A glutamate sits in a loop beside a patch of leucines and valines, a negative charge at the edge of a largely oily surface. That surface belongs to a Gammaproteobacteria protein, the filamentation induced by cAMP protein Fic-like C-terminal domain-containing protein, and the binder is a 114-residue nanobody. Every structure and binding outcome here comes from computer prediction, not measurement.

Target sequence: MTFPSSQVVTPQVTPQVTPQVGELVKVLDKEMNRQEMQDKLNLSDREHFRLNYLKPALDLELVEMTIPDKPNSSLQKYRLTVLGKQLRSKL

Starting nanobody: QVQLVESGGGLVQAGGSLRLSCAASGSISKYLILGWYRQAPGKQRELVAAIINGGITVYADSVKGRFTLSRDNAKNTVYLQMNSLKPEDTAVYYCNVRGSSSYWGQGTQVTVSS

Predicted complex (target, then binder):
């Protein structure tokens, strides 16, 4: 007599925003510069923030620049797009 | 990579309806955002409707209640049902999918006459 043993691995993966991008979308409730966003997320490493939070959010167009013509402007701020606001309401 | 082909555009009288289709050359279920944008002459491209994370549907305020976004994953196709069309809906409509990359179709013209 043998007892069957099985493990069912149900993939939870649906197309989803990463946890880091989700956290940025949650905190961005007004226009913020880079430092303000990092402060809200308790992140000190600028490059880590850019690569794992800001760039992906910009690439997905969940976040947009307020001065897109001058991406390196010292006055640059960031805000949620319409898509980003809709995503935030579901997080 | 995926190629997107829009169809269903044309000339229609105000108050009329059109159904746009966007056929993808591959699976659309892997993209985080599937949507429609439009661009009228002299204006910036603007969001019309999108599906986010496979289930959240968003509409621009100007089209809410008149347009319905849907998809058929088995056919790798995204649809936009446009009812109660107005002359201000006249534009080129573009299908878009986004994930790690972003892909656009070439657009389909919608013209609404009064």
């Amino acid at each position: 007599m043998t007892f069957p043993s099985s493990q069912v691995v149900t993939p939870q993966v649906t197309p989803q925003v990463t946890p880091q991008v989700g956290e940025l979308v949650k905190v961005l409730d007004k226009e913020m510069n880079r430092q303000e966003m990092q402060d809200k997320l308790n992140l000190s490493d600028r490059e880590h923030f850019r690569l794992n939070y800001l760039k992906p959010a910009l690439d997905l167009e969940l976040v947009e620049m307020t001065i897109p013509d001058k991406p390196n402007s010292s006055l640059q701020k960031y805000r949620l797009t319409v898509l980003g606001k809709q995503l935030r309401s579901k997080l | 990579q995926v190629q997107l082909v829009e169809s269903g555009g044309g000339l229609v009288q105000a108050g009329g309806s059109l159904r746009l289709s966007c056929a993808a050359s591959g699976s659309i279920s892997k993209y985080l955002i599937l949507g429609w944008y439009r661009q009228a002459p002299g204006k910036q491209r603007e969001l019309v409707a999108a599906i986010i994370n496979g289930g959240i549907t968003v509409y621009a305020d100007s089209v809410k209640g008149r347009f319905t976004l849907s998809r058929d994953n088995a056919k790798n196709t995204v649809y936009l049902q446009m009812n109660s069309l107005k002359p201000e809906d006249t534009a080129v409509y573009y299908c878009n999918v986004r994930g790690s990359s972003s892909y656009w179709g070439q657009g389909t013209q919608v013209t609404v006459s009064s």

Numbering runs sequentially along each chain, without an antibody scheme. The glutamate is the target's E61, and it starts out paired with the nanobody's R98. Each round mutates the best design so far, the incumbent, and is compared with it.

## Round 1: V58I

What should we expect V58I to do to binding? Very little, by the prediction. In CDR2, valine rests against the target's Q86, and the longer isoleucine also reaches L83, L87 and K90. The wider contact brings no clear gain, so valine stays.

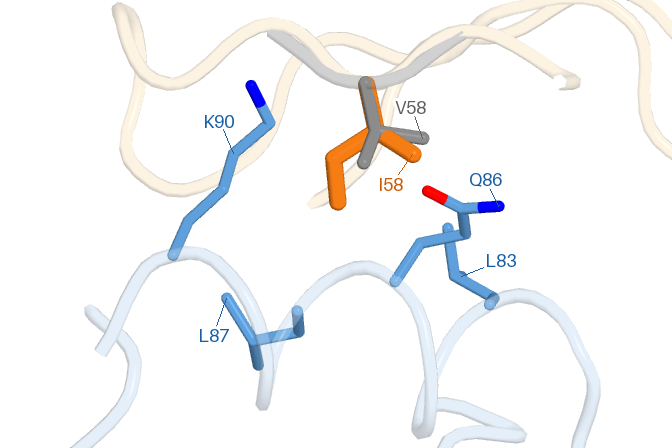
V58I near target L83, Q86, L87 and K90, with the old binder laid onto the new pose; the old side chain is gray, the new one orange and the target's residues blue. Each close-up shows one of several predicted models, with close polar atoms joined by dashes; only those that persist from model to model count as bonds in the text.

## Round 2: R98Q

Is it true that R98Q would impair recognition of the target? Yes, recognition is predicted to suffer. This CDR3 arginine lies against the target's E61 and forms a salt bridge with it, which neutral glutamine cannot do. The variant has no reliable pose, though, so we cannot pin the decline on the lost charge.

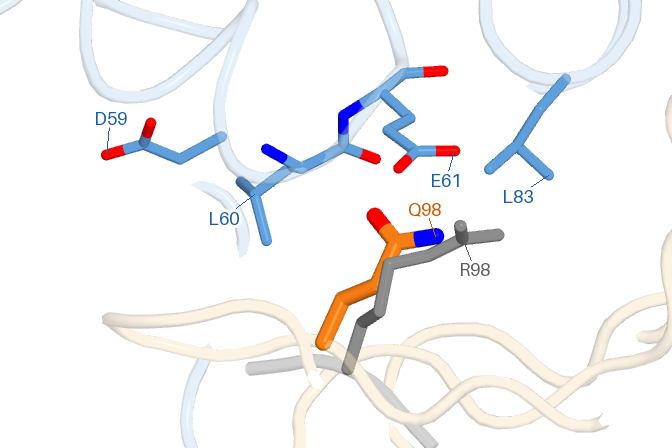
R98Q with target D59, L60, E61 and L83.

## Round 3: I33V

Does I33V leave binding intact? Yes, predicted binding is essentially untouched. Both side chains meet the target's L83 from CDR1, and the binder's N53 gains a hydrogen bond to target Q16. The smaller hydrophobic residue seems adequate but no better, and isoleucine stays.

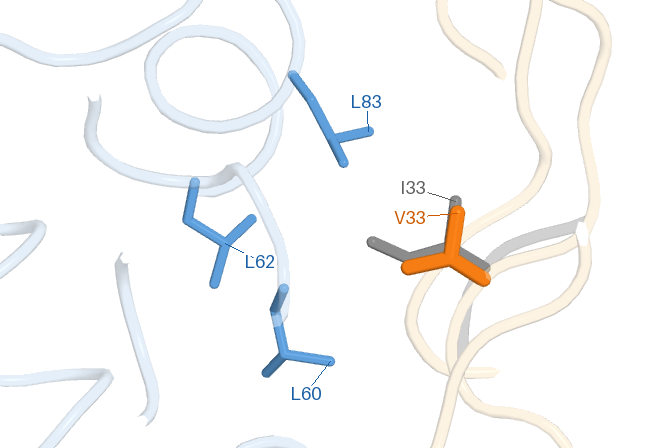
I33V with target L60, L62 and L83.

## Round 4: R98S

Does R98S raise binding? It doesn't; it lowers predicted binding. Serine has neither arginine's charge nor its reach toward the target's E61, and the model cannot place this variant with confidence. That leaves the cause open, and the incumbent keeps R98.

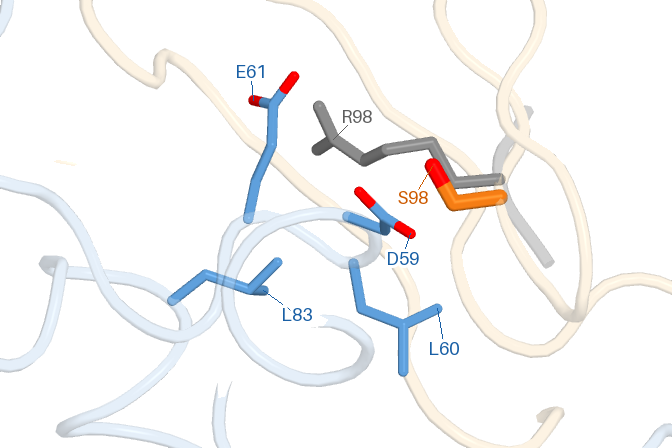
R98S with target D59, L60, E61 and L83.

## Round 5: K30L

How does K30L alter the interaction? It leaves the modelled interaction about the same. Lysine and leucine alike only graze the target's P15, so this CDR1 position is probably too peripheral for the swap to matter. Lysine stays.

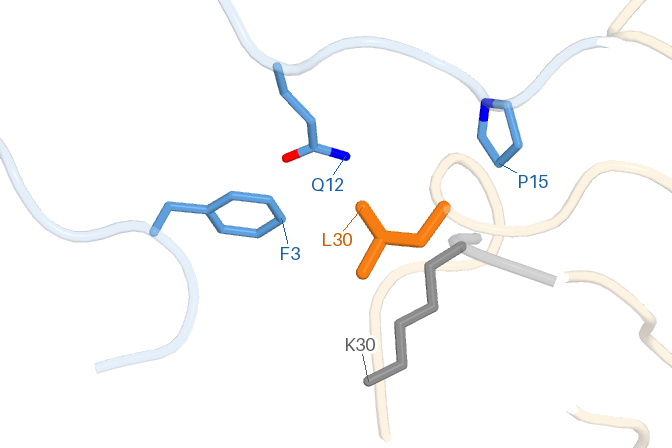
K30L with target F3, Q12 and P15.

## Round 6: Y31T, L32I, I52H, G99N

What is the expected effect of Y31T, L32I, I52H and G99N together? They are expected to diminish binding. In the incumbent, L32 sits against the target's P15, Q16 and L60, and I52 against L83 and L87. The binder's Y31 and G99 just brush target P15 and L60, respectively. A polar histidine may suit those leucines poorly, but with no dependable pose and several changes at once, no culprit can be named.

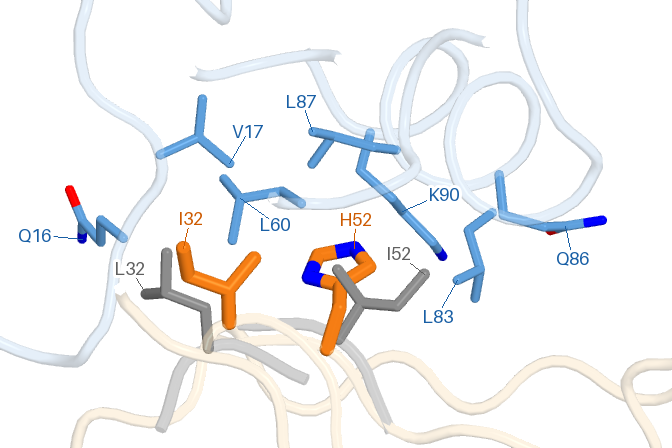
L32I and I52H, laid onto the earlier design's pose, with target Q16, V17, L60, L83 and L87.

## Round 7: N53S

Would N53S impair recognition? No, predicted recognition holds steady. The CDR2 asparagine touches the target's Q16 and hydrogen-bonds to the backbone of V17. Serine keeps both contacts and adds a bond to the backbone of P15. Either small polar residue seems to serve this loop, and N53 remains.

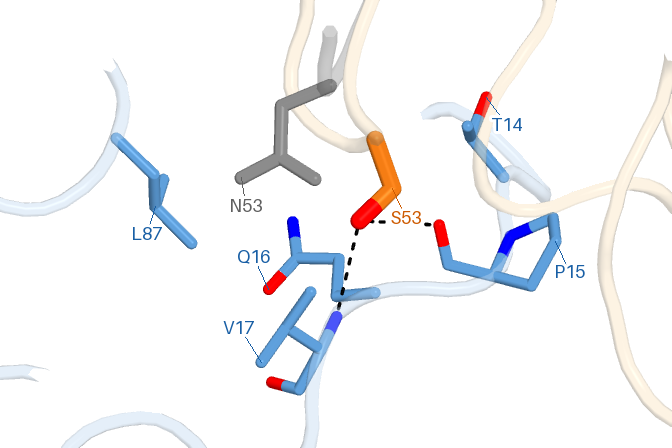
N53S with target P15, Q16 and V17.

## Round 8: L32V

Does binding survive L32V? Yes, and it is predicted to improve greatly. Valine keeps leucine's contacts with the target's P15, Q16 and L60 and adds V17. That a smaller residue reaches more of the target suggests it lets CDR1 settle more snugly. This becomes the incumbent.

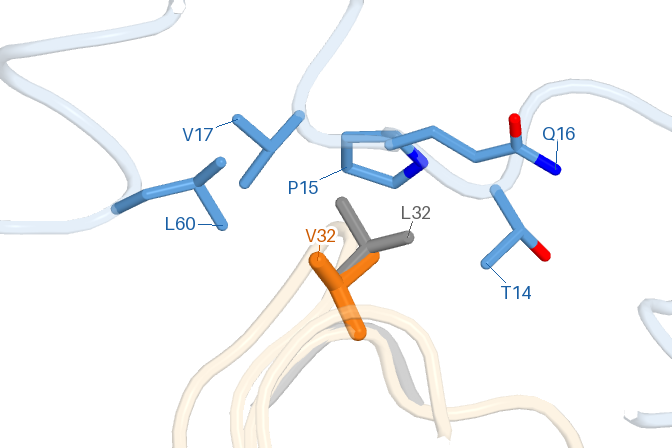
L32V with target P15, Q16, V17 and L60, the old binder laid onto the new pose.

## Round 9: V32M, I52V, Y59V

Do V32M, I52V and Y59V raise binding? They don't; predicted binding falls sharply. The incumbent's V32 nestles among target P15, Q16, V17 and L60, its I52 meets L87, and its Y59 makes a backbone hydrogen bond to Q86. Methionine may be too long for its spot, or valine too short at 52. No trustworthy pose emerges to settle it, and all three are dropped.

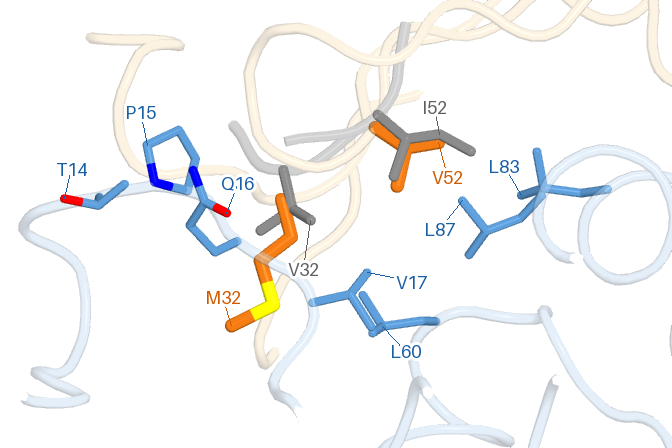
V32M and I52V with target P15, Q16, V17, L60 and L87.

## Round 10: S29Y, I33H, S100E

How do S29Y, I33H and S100E change the interaction? The modelled interaction is greatly diminished. Neither serine has a steady target contact in the incumbent, whereas I33 lies against the target's L60 and L83. Putting polar histidine between those leucines is a plausible cause, but the pose is uncertain and the mutations are not separated.

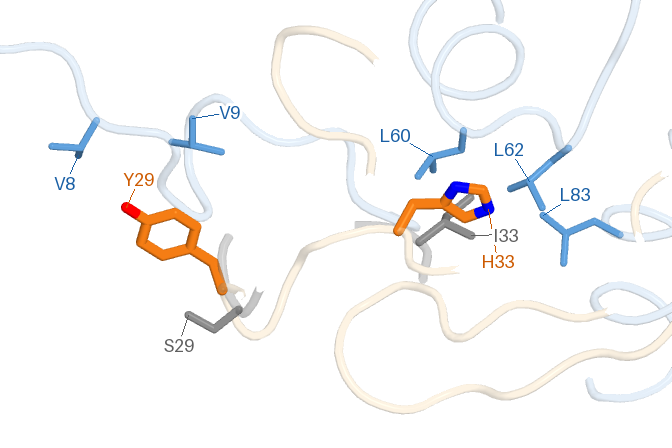
I33H and S29Y with target V8, V9, L60, L62 and L83.

## Round 11: R98N

What should R98N do to binding? It is expected to enhance it. Arginine pairs with the target's E61 and hydrogen-bonds to the backbone of L60. Asparagine instead bonds to the backbone of D59 and rests against L60, while the binder's T57 loses its backbone bond to target K90.

The salt bridge is therefore dispensable in this design. Asparagine may have the right geometry for the target's backbone, though glutamine and serine were tried before L32V and are not a clean comparison. N98 joins the incumbent.

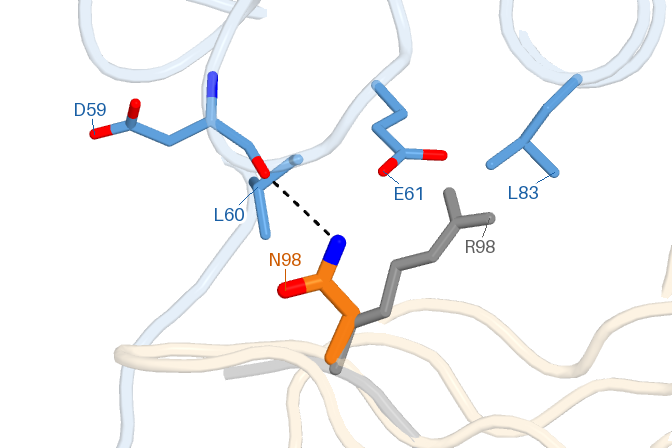
R98N with target D59, L60, E61 and L83.

## Round 12: I52F, T57L, N98K

Is it true that I52F, T57L and N98K would impair recognition? No, recognition is predicted to improve. At 52, phenylalanine keeps the target's V17 and L87 and adds L62 and L83, plausibly covering the hydrophobic patch more fully. L57 makes a backbone hydrogen bond to target K90, which threonine only skimmed.

K98 gives up the bond to target D59, restores the E61 salt bridge and lies along L60 and L83. The binder's N53 loses its hold on target Q16 and V17. The three mutations share the credit and all carry forward.

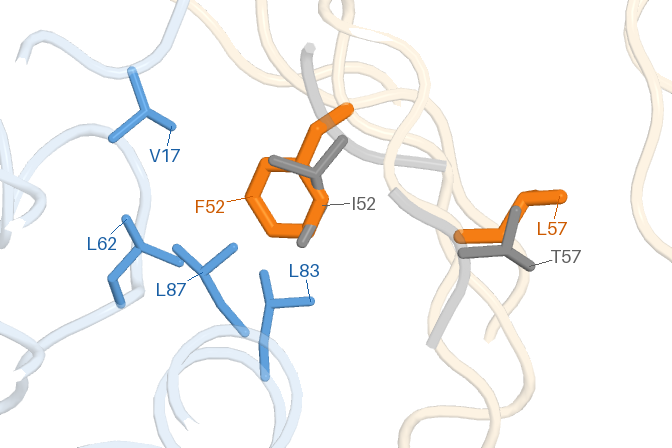
I52F and T57L with target V17, L62, L83 and L87.

## Round 13: L57I

Does L57I leave binding intact? Yes, the prediction hardly moves. The backbone bond to the target's K90 fades to a faint touch, while the binder's S102 gains a hydrogen bond to target E61. The two shifts may offset each other, and leucine stays.

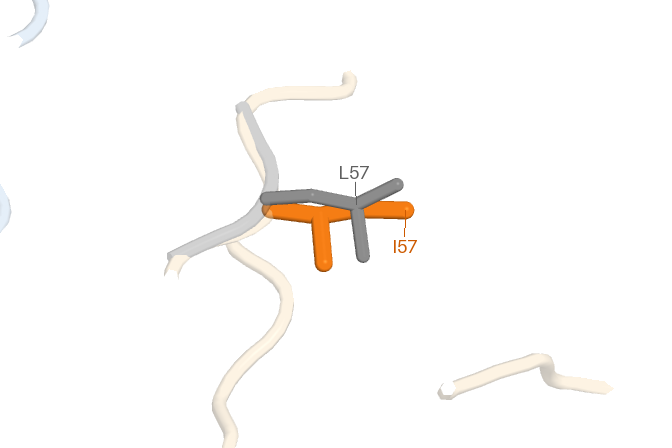
L57I, with no target residue near enough to draw.

## Round 14: G54Y

Does G54Y raise binding? No, it lowers predicted binding. This CDR2 glycine scarcely reaches the target's Q16, whereas tyrosine leans against it. The added contact does not explain the decline; perhaps the large ring fits awkwardly here. The incumbent stands.

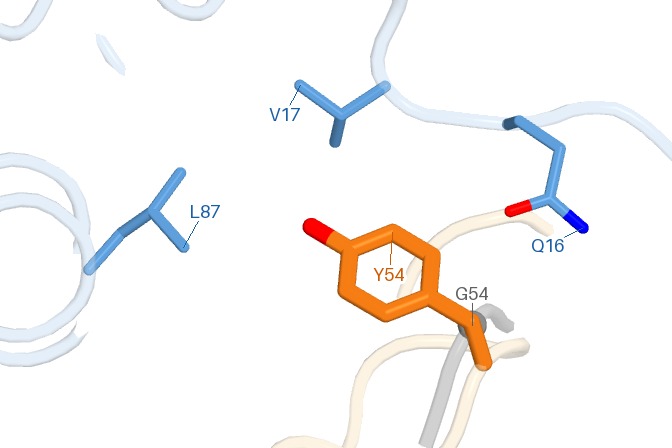
G54Y with target Q16, V17 and L87.

## Round 15: G99V

How does G99V alter the interaction? It greatly diminishes the predicted interaction. Glycine brushes the target's D59 and L60, and valine brushes P15 and L60, so the contacts say little. CDR3 may need glycine's small size or backbone freedom, and G99 is kept.

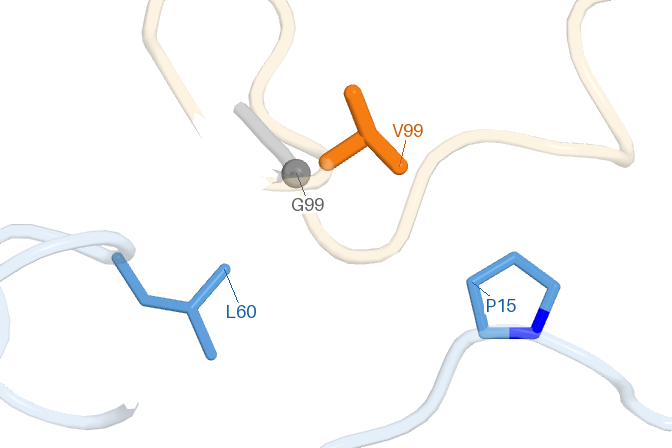
G99V with target P15 and L60.

## Round 16: S29G, F52S, G99K

What do we expect from S29G, F52S and G99K? Binding is expected to fall steeply. The incumbent's S29 only skims target T14 and P15, but serine at 52 removes the ring that covers V17, L62, L83 and L87. Lysine also replaces the glycine beside target D59 and L60. Either of those two changes could be costly, and the variant has no credible pose to tell them apart.

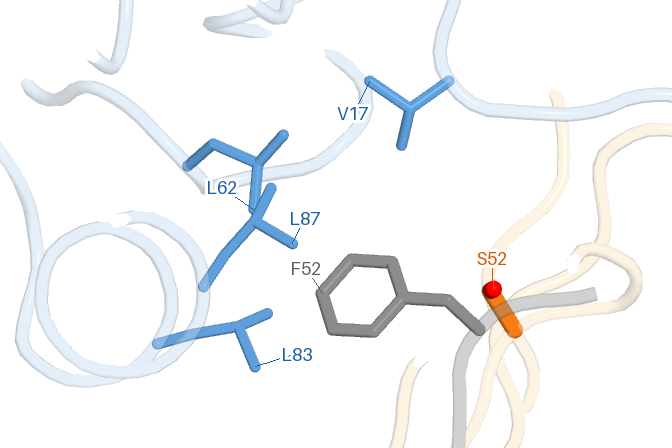
F52S, laid onto the earlier design's pose, with target V17, L62, L83 and L87.

## Round 17: S29D, K98E, S102R

Would S29D, K98E and S102R impair recognition? Yes, predicted recognition is badly impaired. Glutamate at 98 turns the salt bridge with the target's E61 into a meeting of like charges, the likeliest cause. R102 forms its own bridge to E61, which serine hardly reached, but does not rescue the set. D29 has no steady contact, and the binder's V58 loses target K90.

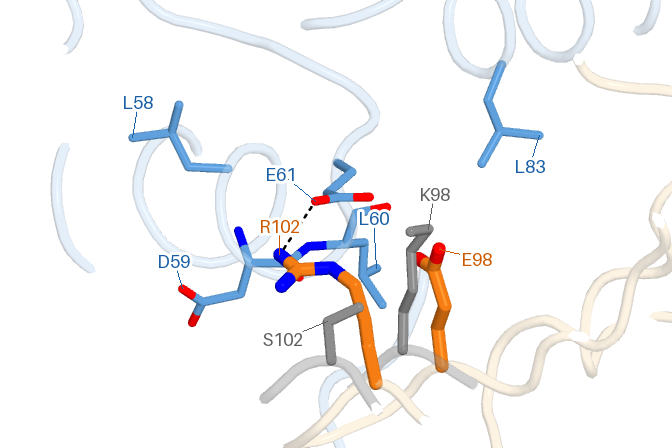
K98E and S102R with target D59, L60, E61 and L83.

## Round 18: G54I, L57F, Y59F, S102L

Do G54I, L57F, Y59F and S102L leave binding intact? Yes, and they are predicted to improve it. Where glycine grazed the target's Q16, I54 meets V17, a natural hydrophobic partner, and L102 now rests against E61. F57 and F59 preserve the backbone bonds to target K90 and Q86.

Elsewhere, the binder's N53 bonds to target Q16 and its S100 meets T14, while V32 loses P15 and Q16, and V58 loses K90. The gain belongs to the whole set, which becomes the incumbent.

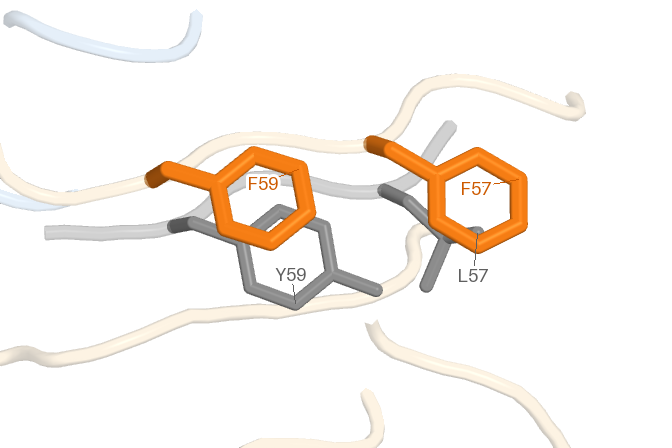
L57F and Y59F, with no target residue near enough to draw.

## What this target wants

The best design is the one from round 18, carrying L32V, I52F, G54I, T57F, Y59F, R98K and S102L. It has a confidently modelled interface and is predicted to bind far better than the start.

Final nanobody: QVQLVESGGGLVQAGGSLRLSCAASGSISKYVILGWYRQAPGKQRELVAAIFNIGIFVFADSVKGRFTLSRDNAKNTVYLQMNSLKPEDTAVYYCNVKGSSLYWGQGTQVTVSS

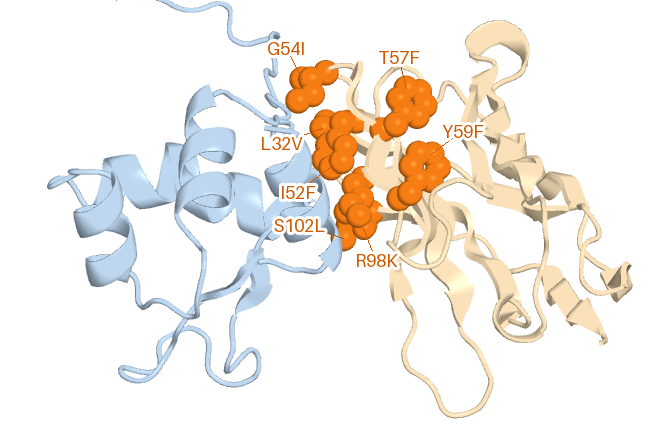
The final complex, with the target pale blue, the binder pale orange and the side chains that differ from the start as orange spheres.

The predictions favor hydrophobic cover for the target's V17, L60, L62, L83 and L87. That means a compact valine at binder position 32, the clearest single gain, and isoleucine or valine at 33. Phenylalanine at 52 and isoleucine at 54 fit too, though each arrived with other mutations. The binder's L47, I56 and V58 extend the cover along the target's V82 to K90 helix, whose Q86 and K90 also bond to the binder's backbone at 59 and 57. A small polar residue suits binder position 53.

Near the target's E61, the predictions favor lysine at 98 for a salt bridge, or asparagine for a bond to the nearby backbone, followed by glycine at 99. They disfavor tyrosine at 54, valine at 99 and, at least in the starting design, glutamine or serine at 98. Combined mutations also warn, less directly, against an acid at 98 and polar residues at 33 or 52. Extra contacts alone do not guarantee better predicted binding.